Scientist: The target is an outer membrane protein assembly factor BamE domain-containing protein from Gammaproteobacteria: MNIYPKVGIDNIQLGMNRRQVTDILGEPLEINTEKGDVEWVYTQNLELSFQREDLYLLGVITIGCKSARLYSKRIIGCNEGELTNIFPFLSLEDDFEEFGKDYVSQEKELSVWVTDGNVTNVSIFPEYDSTGEIPIWPKLSTVQI

The starting binder is an antibody Fv, numbered sequentially along each chain: VH: EVKLLESGPGLVQPSQTLSLTCTVSGFSQHRTYVSWVRQPPGKGLEWIAAIRYTGDTDYNSALKSRLSINRDTSKSQVFLKMNSLQTEDTAIYFCTRKGYHPPHHYWGPGTMVTVSS VL: DIQMTQSPPSLSASLGDKVTITCQASQDIGFQLAWYQQKPGKAPRQLIRYADLQALGTPSRFSGSGSGRDFSFSISNVASEDIASYYCLQDQGEETFGAGTKLEIK

The predicted pose of the binder on its target:
């Protein structure tokens, strides 16, 4: 699985509607809601978020699959001590002690979660306009490797 | 690092208006769902009000007639006003944020408000 | 509005025990329930979302279950750092917390 910041993963793209996603991945294992926002859970630690204010277009992809690659490098399971050497665009944003740490890149619109000294999840987001509130969706196309 | 910081008056008198500010910072500070939650000394948590970055608001119906929640988009601030304060409004007031980047719930350290004559 | 009845109000446990806390909603809320931990003098933090899904970084010894009206939260292998108050929260309508459960270690 390849991660493309601001764009998507392999065949799933930010800005897809829910039908476009099910046409590719099938039905999710779980559908969760919180204040009208929708989260889909898939196998291999994949979570997809569809927010009300985005008219339920795919706005966040969260990846925990061990085979995931970011810029051709494995990232899930990466040791925290090497993280910023391998991915120098990341910096520590938050430290939640025993619950983990969040490393981010504002420029690349991504977040990398570290638990017990190792990367467990990566989240990607669209580019936003100058207000930081309105997504600039990538052109809809199948991401092919 | 503090991603939500409450500020308020500390001590206020009955019948006055409480004004609280939550300053939001960090990675996705602009796309927020911010709530206020209070905790009277030695007691449980009570949700008060919330505002989305779009300006949509939700209020605790038991308190709604006394509440106003607003935001300043240019300063990443959320404001809570509560009119007609009573001693029962004495509590620690927390602001909280539903994160969408990443999907995580953040809490400020809280600010103590004492309503006493 | 939706009432949350949380029990027990307090628990005493030994290190390594399994403890269970329950919440009952006054109406069907599906899976729209979270569990929070509040350590003494600290702000709460979310441990469980959607009734059974661990929040990011939540240790595996914390678990949730249930749907509709009846929900459970369990701590397996209780540790000294688990001394806290625990709250359920429903968010289908107005957010409503349970009354809380204080966990102490013997």
């Amino acid at each position: 699985m390849n991660i493309y910041p601001k764009v998507g993963i392999d065949n799933i793209q930010l800005g897809m509607n829910r039908r476009q996603v099910t046409d590719i991945l099938g039905e999710p294992l779980e559908i969760n809601t919180e204040k009208g926002d929708v989260e889909w859970v898939y196998t291999q630690n994949l979570e997809l978020s569809f927010q009300r204010e985005d008219l339920y277009l795919l706005g966040v992809i969260t990846i925990g699959c061990k085979s995931a690659r970011l810029y051709s490098k494995r990232i899930i399971g990466c040791n925290e001590g090497e993280l910023t050497n391998i991915f120098p665009f990341l910096s520590l944003e938050d430290d939640f002690e025993e619950f983990g740490k969040d490393y981010v890149s504002q420029e690349k619109e991504l977040s990398v979660w570290v638990t017990d000294g190792n990367v467990t999840n990566v989240s990607i987001f669209p580019e936003y306009d100058s207000t930081g509130e309105i997504p600039i969706w990538p052109k809809l196309s199948t991401v092919q490797i | 690092e503090v991603k939500l910081l409450e500020s308020g008056p500390g001590l206020v008198q009955p019948s006055q208006t409480l004004s609280l500010t939550c300053t939001v910072s960090g990675f996705s500070q602009h796309r927020t769902y911010v709530s206020w939650v209070r905790q009277p000394p030695g007691k449980g948590l009570e949700w008060i009000a919330a505002i989305r970055y779009t300006g949509d608001t939700d209020y605790n119906s038991a308190l709604k007639s006394r509440l106003s929640i607003n935001r300043d988009t240019s300063k990443s601030q959320v404001f809570l006003k509560m009119n007609s304060l009573q001693t029962e409004d004495t509590a620690i007031y927390f602001c909280t944020r539903k994160g969408y980047h990443p999907p995580h719930h953040y809490w400020g350290p809280g600010t103590m408000v004492t309503v006493s004559s | 509005d939706i009432q949350m009845t949380q029990s027990p109000p307090s628990l005493s446990a030994s290190l390594g025990d399994k403890v269970t806390i329950t919440c009952q909603a006054s109406q069907d809320i599906g899976f729209q329930l979270a569990w929070y931990q509040q350590k003494p003098g600290k702000a709460p933090r979310q441990l469980i979302r959607y009734a059974d899904l661990q929040a990011l970084g939540t240790p595996s010894r914390f678990s949730g279950s249930g749907s509709g009206r009846d929900f459970s939260f369990s701590i397996s292998n209780v540790a000294s750092e688990d001394i806290a108050s625990y709250y359920c929260l429903q968010d289908q309508g107005e957010e409503t917390f349970g009354a809380g459960t204080k966990l102490e270690i013997k």

What does the site look like?

Colleague: It is mostly strands, rich in acidic residues such as Glu30, Glu34, Glu93 and Glu109. The target also offers aromatic surfaces at Phe96, Phe99, Trp113 and Phe125, and loops bearing Lys35, Asp54 and Glu133. All structures and binding effects here come from computation rather than measurement.

Scientist: Does light-chain Gln32→Asn disrupt association with the target?

Colleague: Yes, predicted association is disrupted, so the starting design remains our template. In CDR-L1, glutamine only grazes target Thr33, and the shorter asparagine only grazes Thr33 and Glu34. Elsewhere, heavy-chain Lys3 loses a salt bridge to target Asp94 and heavy-chain His105 a hydrogen bond to target Glu34, with no obvious link to the swap.

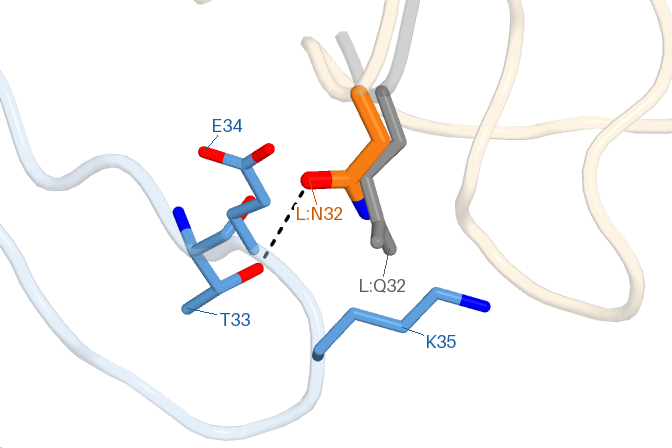
Light-chain Gln32→Asn, with the old side chain gray, the new one orange and target Thr33, Glu34 and Lys35 blue. The close-ups each come from a single predicted structure, whose polar contacts are dashed; the text follows the consensus of the predictions, so the two can differ.

Scientist: Should light-chain Leu53→Arg be avoided?

Colleague: No, it boosts predicted binding and joins the template. This CDR-L2 leucine hardly reaches target Asn32 and Glu47, whereas arginine forms a salt bridge with target Glu30. A long, positive side chain probably suits this acidic patch.

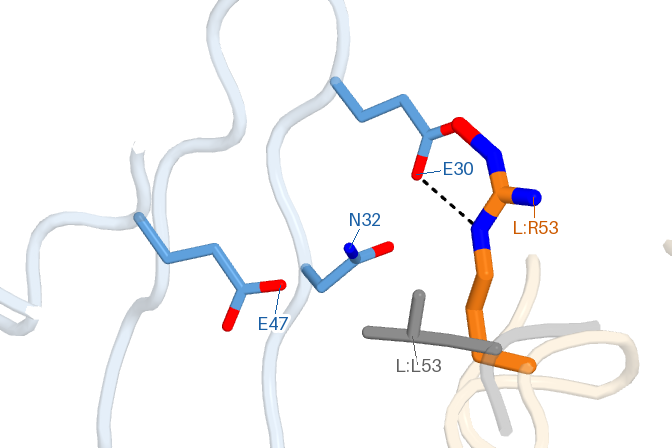
Light-chain Leu53→Arg beside target Glu30, Asn32 and Glu47.

Scientist: Comment on whether heavy-chain Gly26→Ala + Arg31→Met + Tyr106→Lys + light-chain Arg53→Leu favours or disfavours binding.

Colleague: It disfavours modelled binding, so the template stands. In CDR-H1, Arg31 pairs with target Asp54, hydrogen-bonds to Gln51 and the Glu133 backbone, and lies against Tyr128; uncharged methionine keeps none of this. Light-chain Leu53 also gives up the bridge to target Glu30. Heavy-chain Lys106 gains one to target Asp94, and Ala26 makes no lasting contact. Losing the arginines is the likeliest cost, though this variant isolates neither.

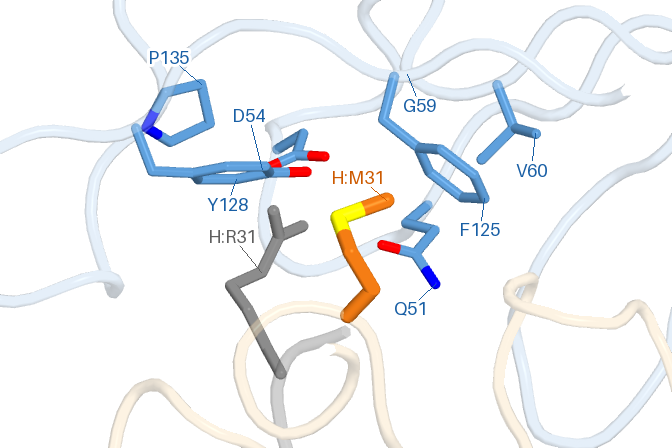
Heavy-chain Arg31→Met among target Gln51, Asp54, Tyr128 and Pro135.

Scientist: Would replacing the template with the heavy-chain Tyr53→Phe + light-chain Phe31→Asn variant improve our hit?

Colleague: Yes, it is a predicted improvement, and both swaps carry forward. In CDR-H2, Phe53 rests against target Glu53 and Glu133 as tyrosine does, so the hydroxyl looks dispensable. In CDR-L1, Asn31 hydrogen-bonds to target Asn32, where phenylalanine has no stable contact. That bond may explain the gain, but the swaps arrive together.

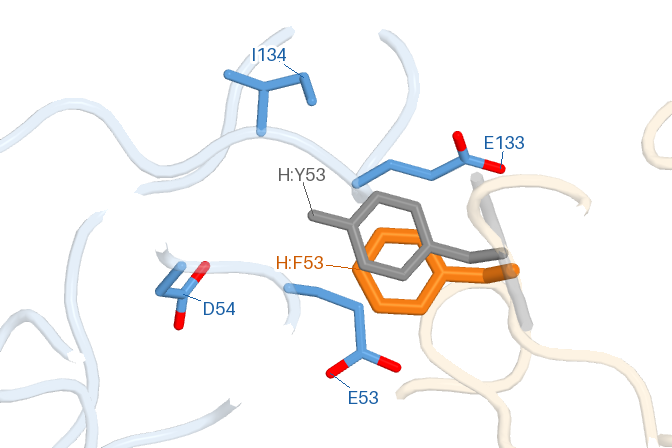
Heavy-chain Tyr53→Phe beside target Glu53, Asp54 and Glu133.

Scientist: Does heavy-chain Lys98→His + His101→Leu + light-chain Asn31→Trp disrupt association?

Colleague: Yes, computed association suffers, and we keep the template. In CDR-H3, Lys98 bridges to target Glu34 and Asp37, while the shorter, mostly neutral histidine merely brushes Glu34. Light-chain Trp31 loses the hydrogen bond to target Asn32. Heavy-chain Leu101 still meets target Phe125, so the missing polar contacts seem the better explanation.

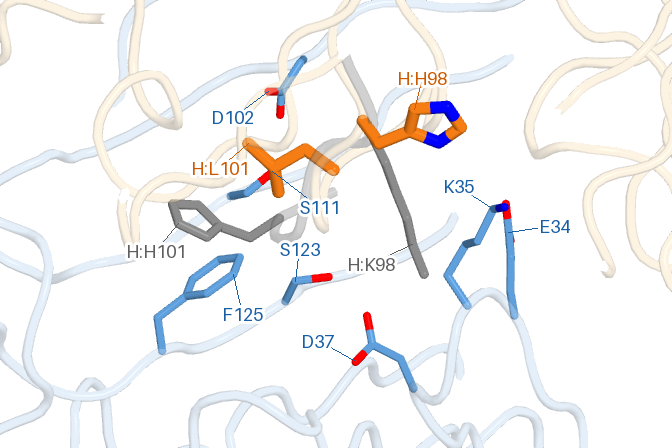
Heavy-chain Lys98→His + His101→Leu with target Glu34, Lys35, Asp37 and Phe125.

Scientist: Should we avoid heavy-chain His30→Lys + Tyr100→Val + light-chain Gln32→Asn + Asp91→Thr?

Colleague: No, predicted binding rises, and this becomes the template. In CDR-H1, Lys30 adds a salt bridge to target Glu109 and contact with Tyr128. In CDR-H3, Val100 keeps contact with target Gln51 and adds Val60. In CDR-L3, Asp91 sits close to the similarly charged target Glu34; neutral threonine hydrogen-bonds to it instead, plausibly relieving repulsion. Light-chain Asn32, unfavourable alone earlier, comes along while scarcely touching the target. No single swap can take the credit.

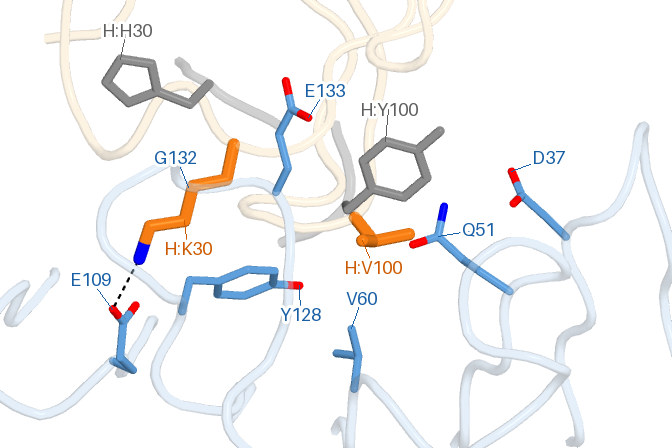
Heavy-chain His30→Lys + Tyr100→Val with target Gln51, Val60, Glu109 and Tyr128.

Scientist: Does heavy-chain His101→Asn + Pro102→Thr favour or disfavour binding?

Colleague: It is predicted to disfavour binding, so neither swap stays. In CDR-H3, His101 hydrogen-bonds to target Glu109 and lies against Phe125 and Tyr128; asparagine retains only Phe125. Heavy-chain Pro102 has only glancing contacts and threonine no steady ones, but proline's rigidity may help shape the loop. Nearby, heavy-chain Val100 loses target Val60.

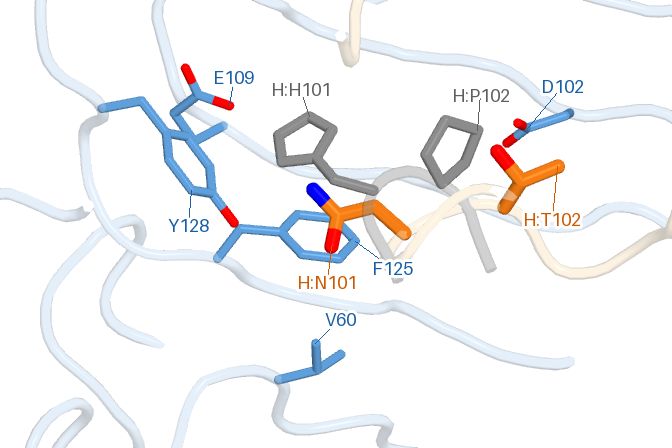
Heavy-chain His101→Asn + Pro102→Thr near target Asp102, Glu109, Phe125 and Tyr128.

Scientist: Would the heavy-chain Phe27→Met + Phe53→Leu + light-chain Leu56→Ser variant improve on the template?

Colleague: No, it is a large predicted setback and is dropped. Each swap gives up some packing: CDR-H1 Met27 against target Glu93, CDR-H2 Leu53 against target Glu53, and CDR-L2 Ser56 against target Asn121. Heavy-chain Arg31 also loses its hydrogen bond to target Gln51. Removing two rings and a leucine probably loosens several parts of the interface at once.

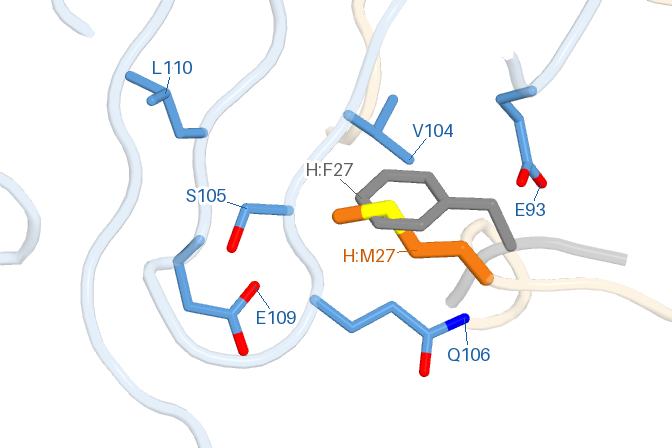
Heavy-chain Phe27→Met among target Glu93, Val104, Gln106 and Glu109.

Scientist: Does light-chain Glu95→Asn disrupt association?

Colleague: No, modelled association is essentially unaffected, and the template keeps glutamate. This CDR-L3 residue goes from no steady contact to a hydrogen bond with target Lys35. Losses elsewhere, including heavy-chain Lys30 against target Tyr128, may offset it.

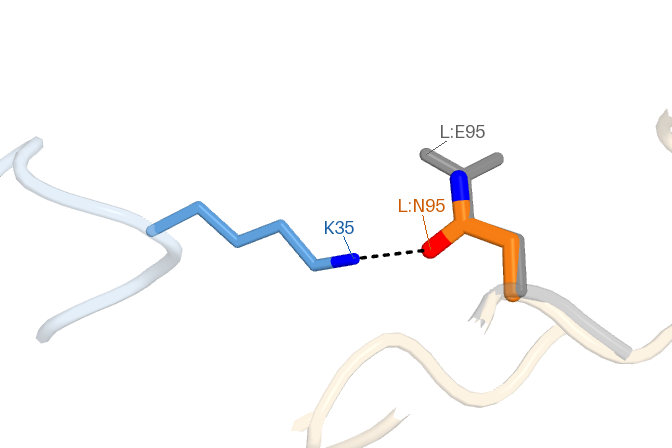
Light-chain Glu95→Asn beside target Lys35.

Scientist: Should heavy-chain Asp58→Glu + His105→Glu + light-chain Glu95→Asn be avoided?

Colleague: No, it boosts computed binding, and all three enter the template. In CDR-H2, Asp58 barely reaches target Lys35, while glutamate, one carbon longer, forms a salt bridge. Light-chain Asn95 hydrogen-bonds to the same lysine. CDR-H3 position 105 has no steady contact either way. Since the light-chain swap alone is neutral, the new bridge is a plausible contributor, though an indirect effect of Glu105 remains possible.

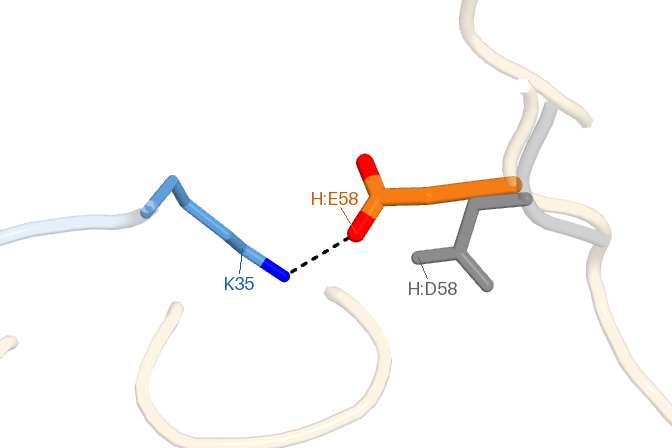
Heavy-chain Asp58→Glu beside target Lys35.

Scientist: Comment on whether heavy-chain Arg31→Asn + Glu58→Trp + light-chain Leu56→Val favours or disfavours binding.

Colleague: It strongly disfavours predicted binding, and the template holds. The variant cannot be placed reliably on the target, so its contacts are unknown. It removes the charges that pair with target Asp54 and Lys35 and shortens the side chain lying against target Trp113 and Asn121. Any of these could matter.

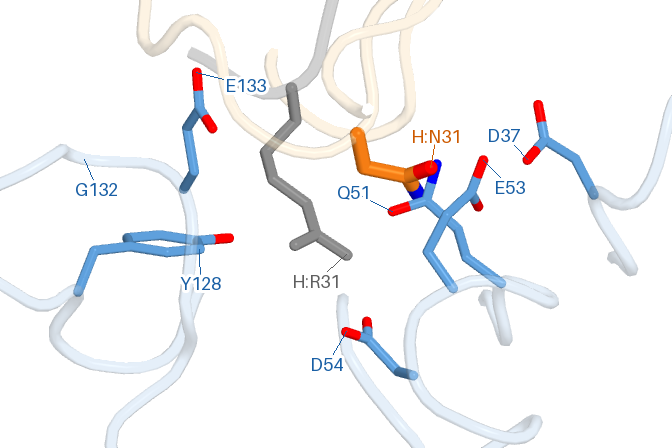
Heavy-chain Arg31→Asn, with the variant laid onto the template's pose, near target Gln51, Asp54, Tyr128 and Glu133.

Scientist: Would moving to heavy-chain Val100→Lys + His104→Pro + light-chain Asn32→Gln improve our hit?

Colleague: No, a setback is predicted, so we stay put. In CDR-H3, Lys100 loses valine's contacts with target Gln51 and Val60, perhaps because a long, charged side chain fits poorly there. Pro104 keeps target Trp113 but loses Phe96 and Asp102. In this template, light-chain Asn32 hydrogen-bonds to the target's Thr33 backbone, whereas glutamine only rests against that residue.

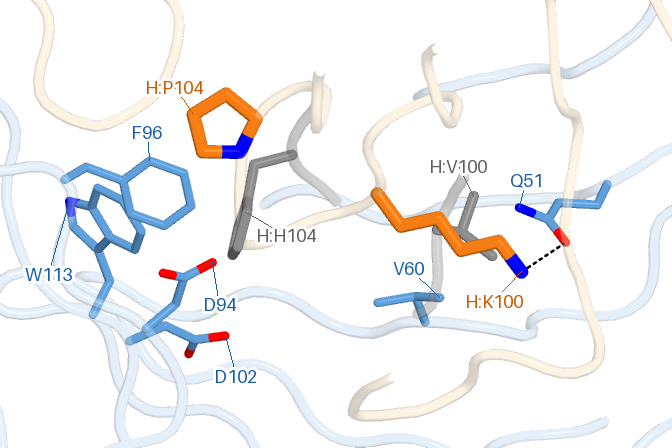
Heavy-chain Val100→Lys + His104→Pro with target Gln51, Val60, Phe96, Asp102 and Trp113.

Scientist: Does heavy-chain Arg31→Lys + Pro102→Asp disrupt association?

Colleague: Yes, association is expected to weaken, and the template is unchanged. Lys31 preserves the bridge to target Asp54 but loses the Gln51 hydrogen bond and Pro135 contact, suggesting that arginine's broad tip offers more than charge. Heavy-chain Asp102 finds no steady partner and may be repelled by the target's own Asp102. The two effects cannot be separated.

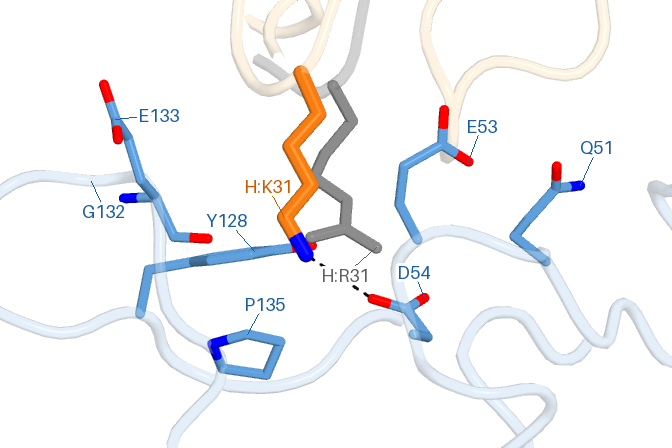
Heavy-chain Arg31→Lys among target Gln51, Asp54, Glu133 and Pro135.

Scientist: Should we avoid heavy-chain Lys30→Pro + Tyr33→Ile + Pro102→Thr + His104→Asn?

Colleague: Yes, modelled binding drops, so none is kept. In CDR-H1, Pro30 cannot bridge to target Glu109, and Ile33 loses tyrosine's faint touch on target Lys35. In CDR-H3, Thr102 gains packing against target Phe125, but Asn104 loses target Asp102. The lost contacts with target acids may outweigh the gains.

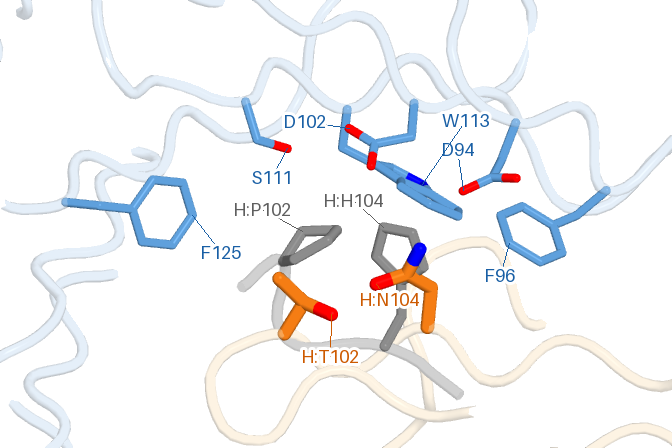
Heavy-chain Pro102→Thr + His104→Asn near target Phe96, Asp102, Trp113 and Phe125.

Scientist: Does light-chain Asn32→Ala favour or disfavour binding?

Colleague: It disfavours predicted binding, so asparagine stays. Alanine's methyl group cannot hydrogen-bond to the target's Thr33 backbone, which probably explains the loss. Context seems to matter: introduced into the starting design, asparagine lacks that bond and fares worse than glutamine.

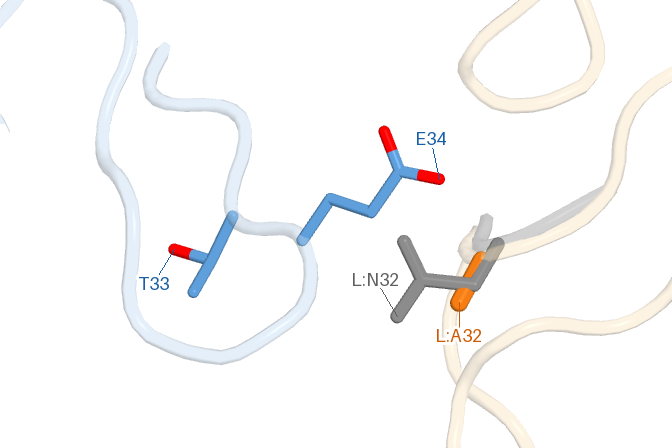
Light-chain Asn32→Ala beside target Thr33 and Glu34.

Scientist: Which design is best overall?

Colleague: The current template, predicted to bind far better than the start, with a confidently modelled interface. It carries heavy-chain His30→Lys + Tyr53→Phe + Asp58→Glu + Tyr100→Val + His105→Glu and light-chain Phe31→Asn + Gln32→Asn + Leu53→Arg + Asp91→Thr + Glu95→Asn.

Its sequence is: VH: EVKLLESGPGLVQPSQTLSLTCTVSGFSQKRTYVSWVRQPPGKGLEWIAAIRFTGDTEYNSALKSRLSINRDTSKSQVFLKMNSLQTEDTAIYFCTRKGVHPPHEYWGPGTMVTVSS VL: DIQMTQSPPSLSASLGDKVTITCQASQDIGNNLAWYQQKPGKAPRQLIRYADRQALGTPSRFSGSGSGRDFSFSISNVASEDIASYYCLQTQGENTFGAGTKLEIK

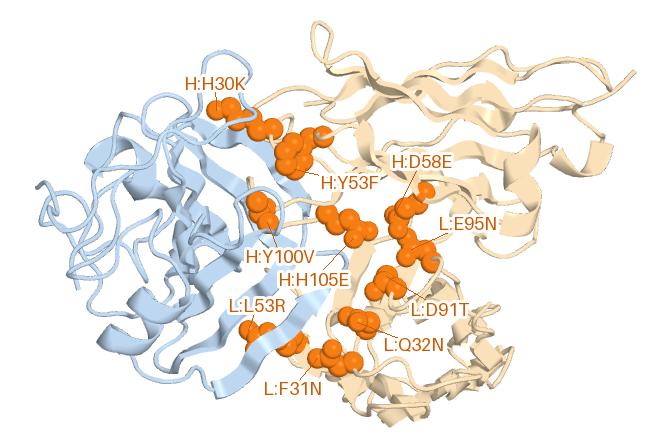
The whole final complex, with the target pale blue, the binder pale orange and side chains that differ from the start as orange spheres.

Scientist: What does this target want from a binder?

Colleague: The predictions favour positive side chains facing its acids. Light-chain Arg53, finally bridging target Glu30 and Glu47, is the clearest case. Heavy-chain Lys30, Arg31 and Lys98 likewise meet target Glu109, Asp54 and Glu34, respectively. Target Lys35 instead suits an acid with enough reach, heavy-chain Glu58. Along target residues 32 to 34, small hydrogen-bonding side chains are favoured: light-chain Asn31, Thr91 and, in this setting, Asn32.

For packing, the predictions favour rings at heavy-chain Phe27, Phe53, His101 and His104, compact heavy-chain Val100, and light-chain Leu56 against target Trp113. They argue against trimming those side chains, replacing heavy-chain Arg31 even with lysine, or putting an acid beside target Glu34. Most of these preferences come from combined swaps, so they are firmer as a pattern than at any one position.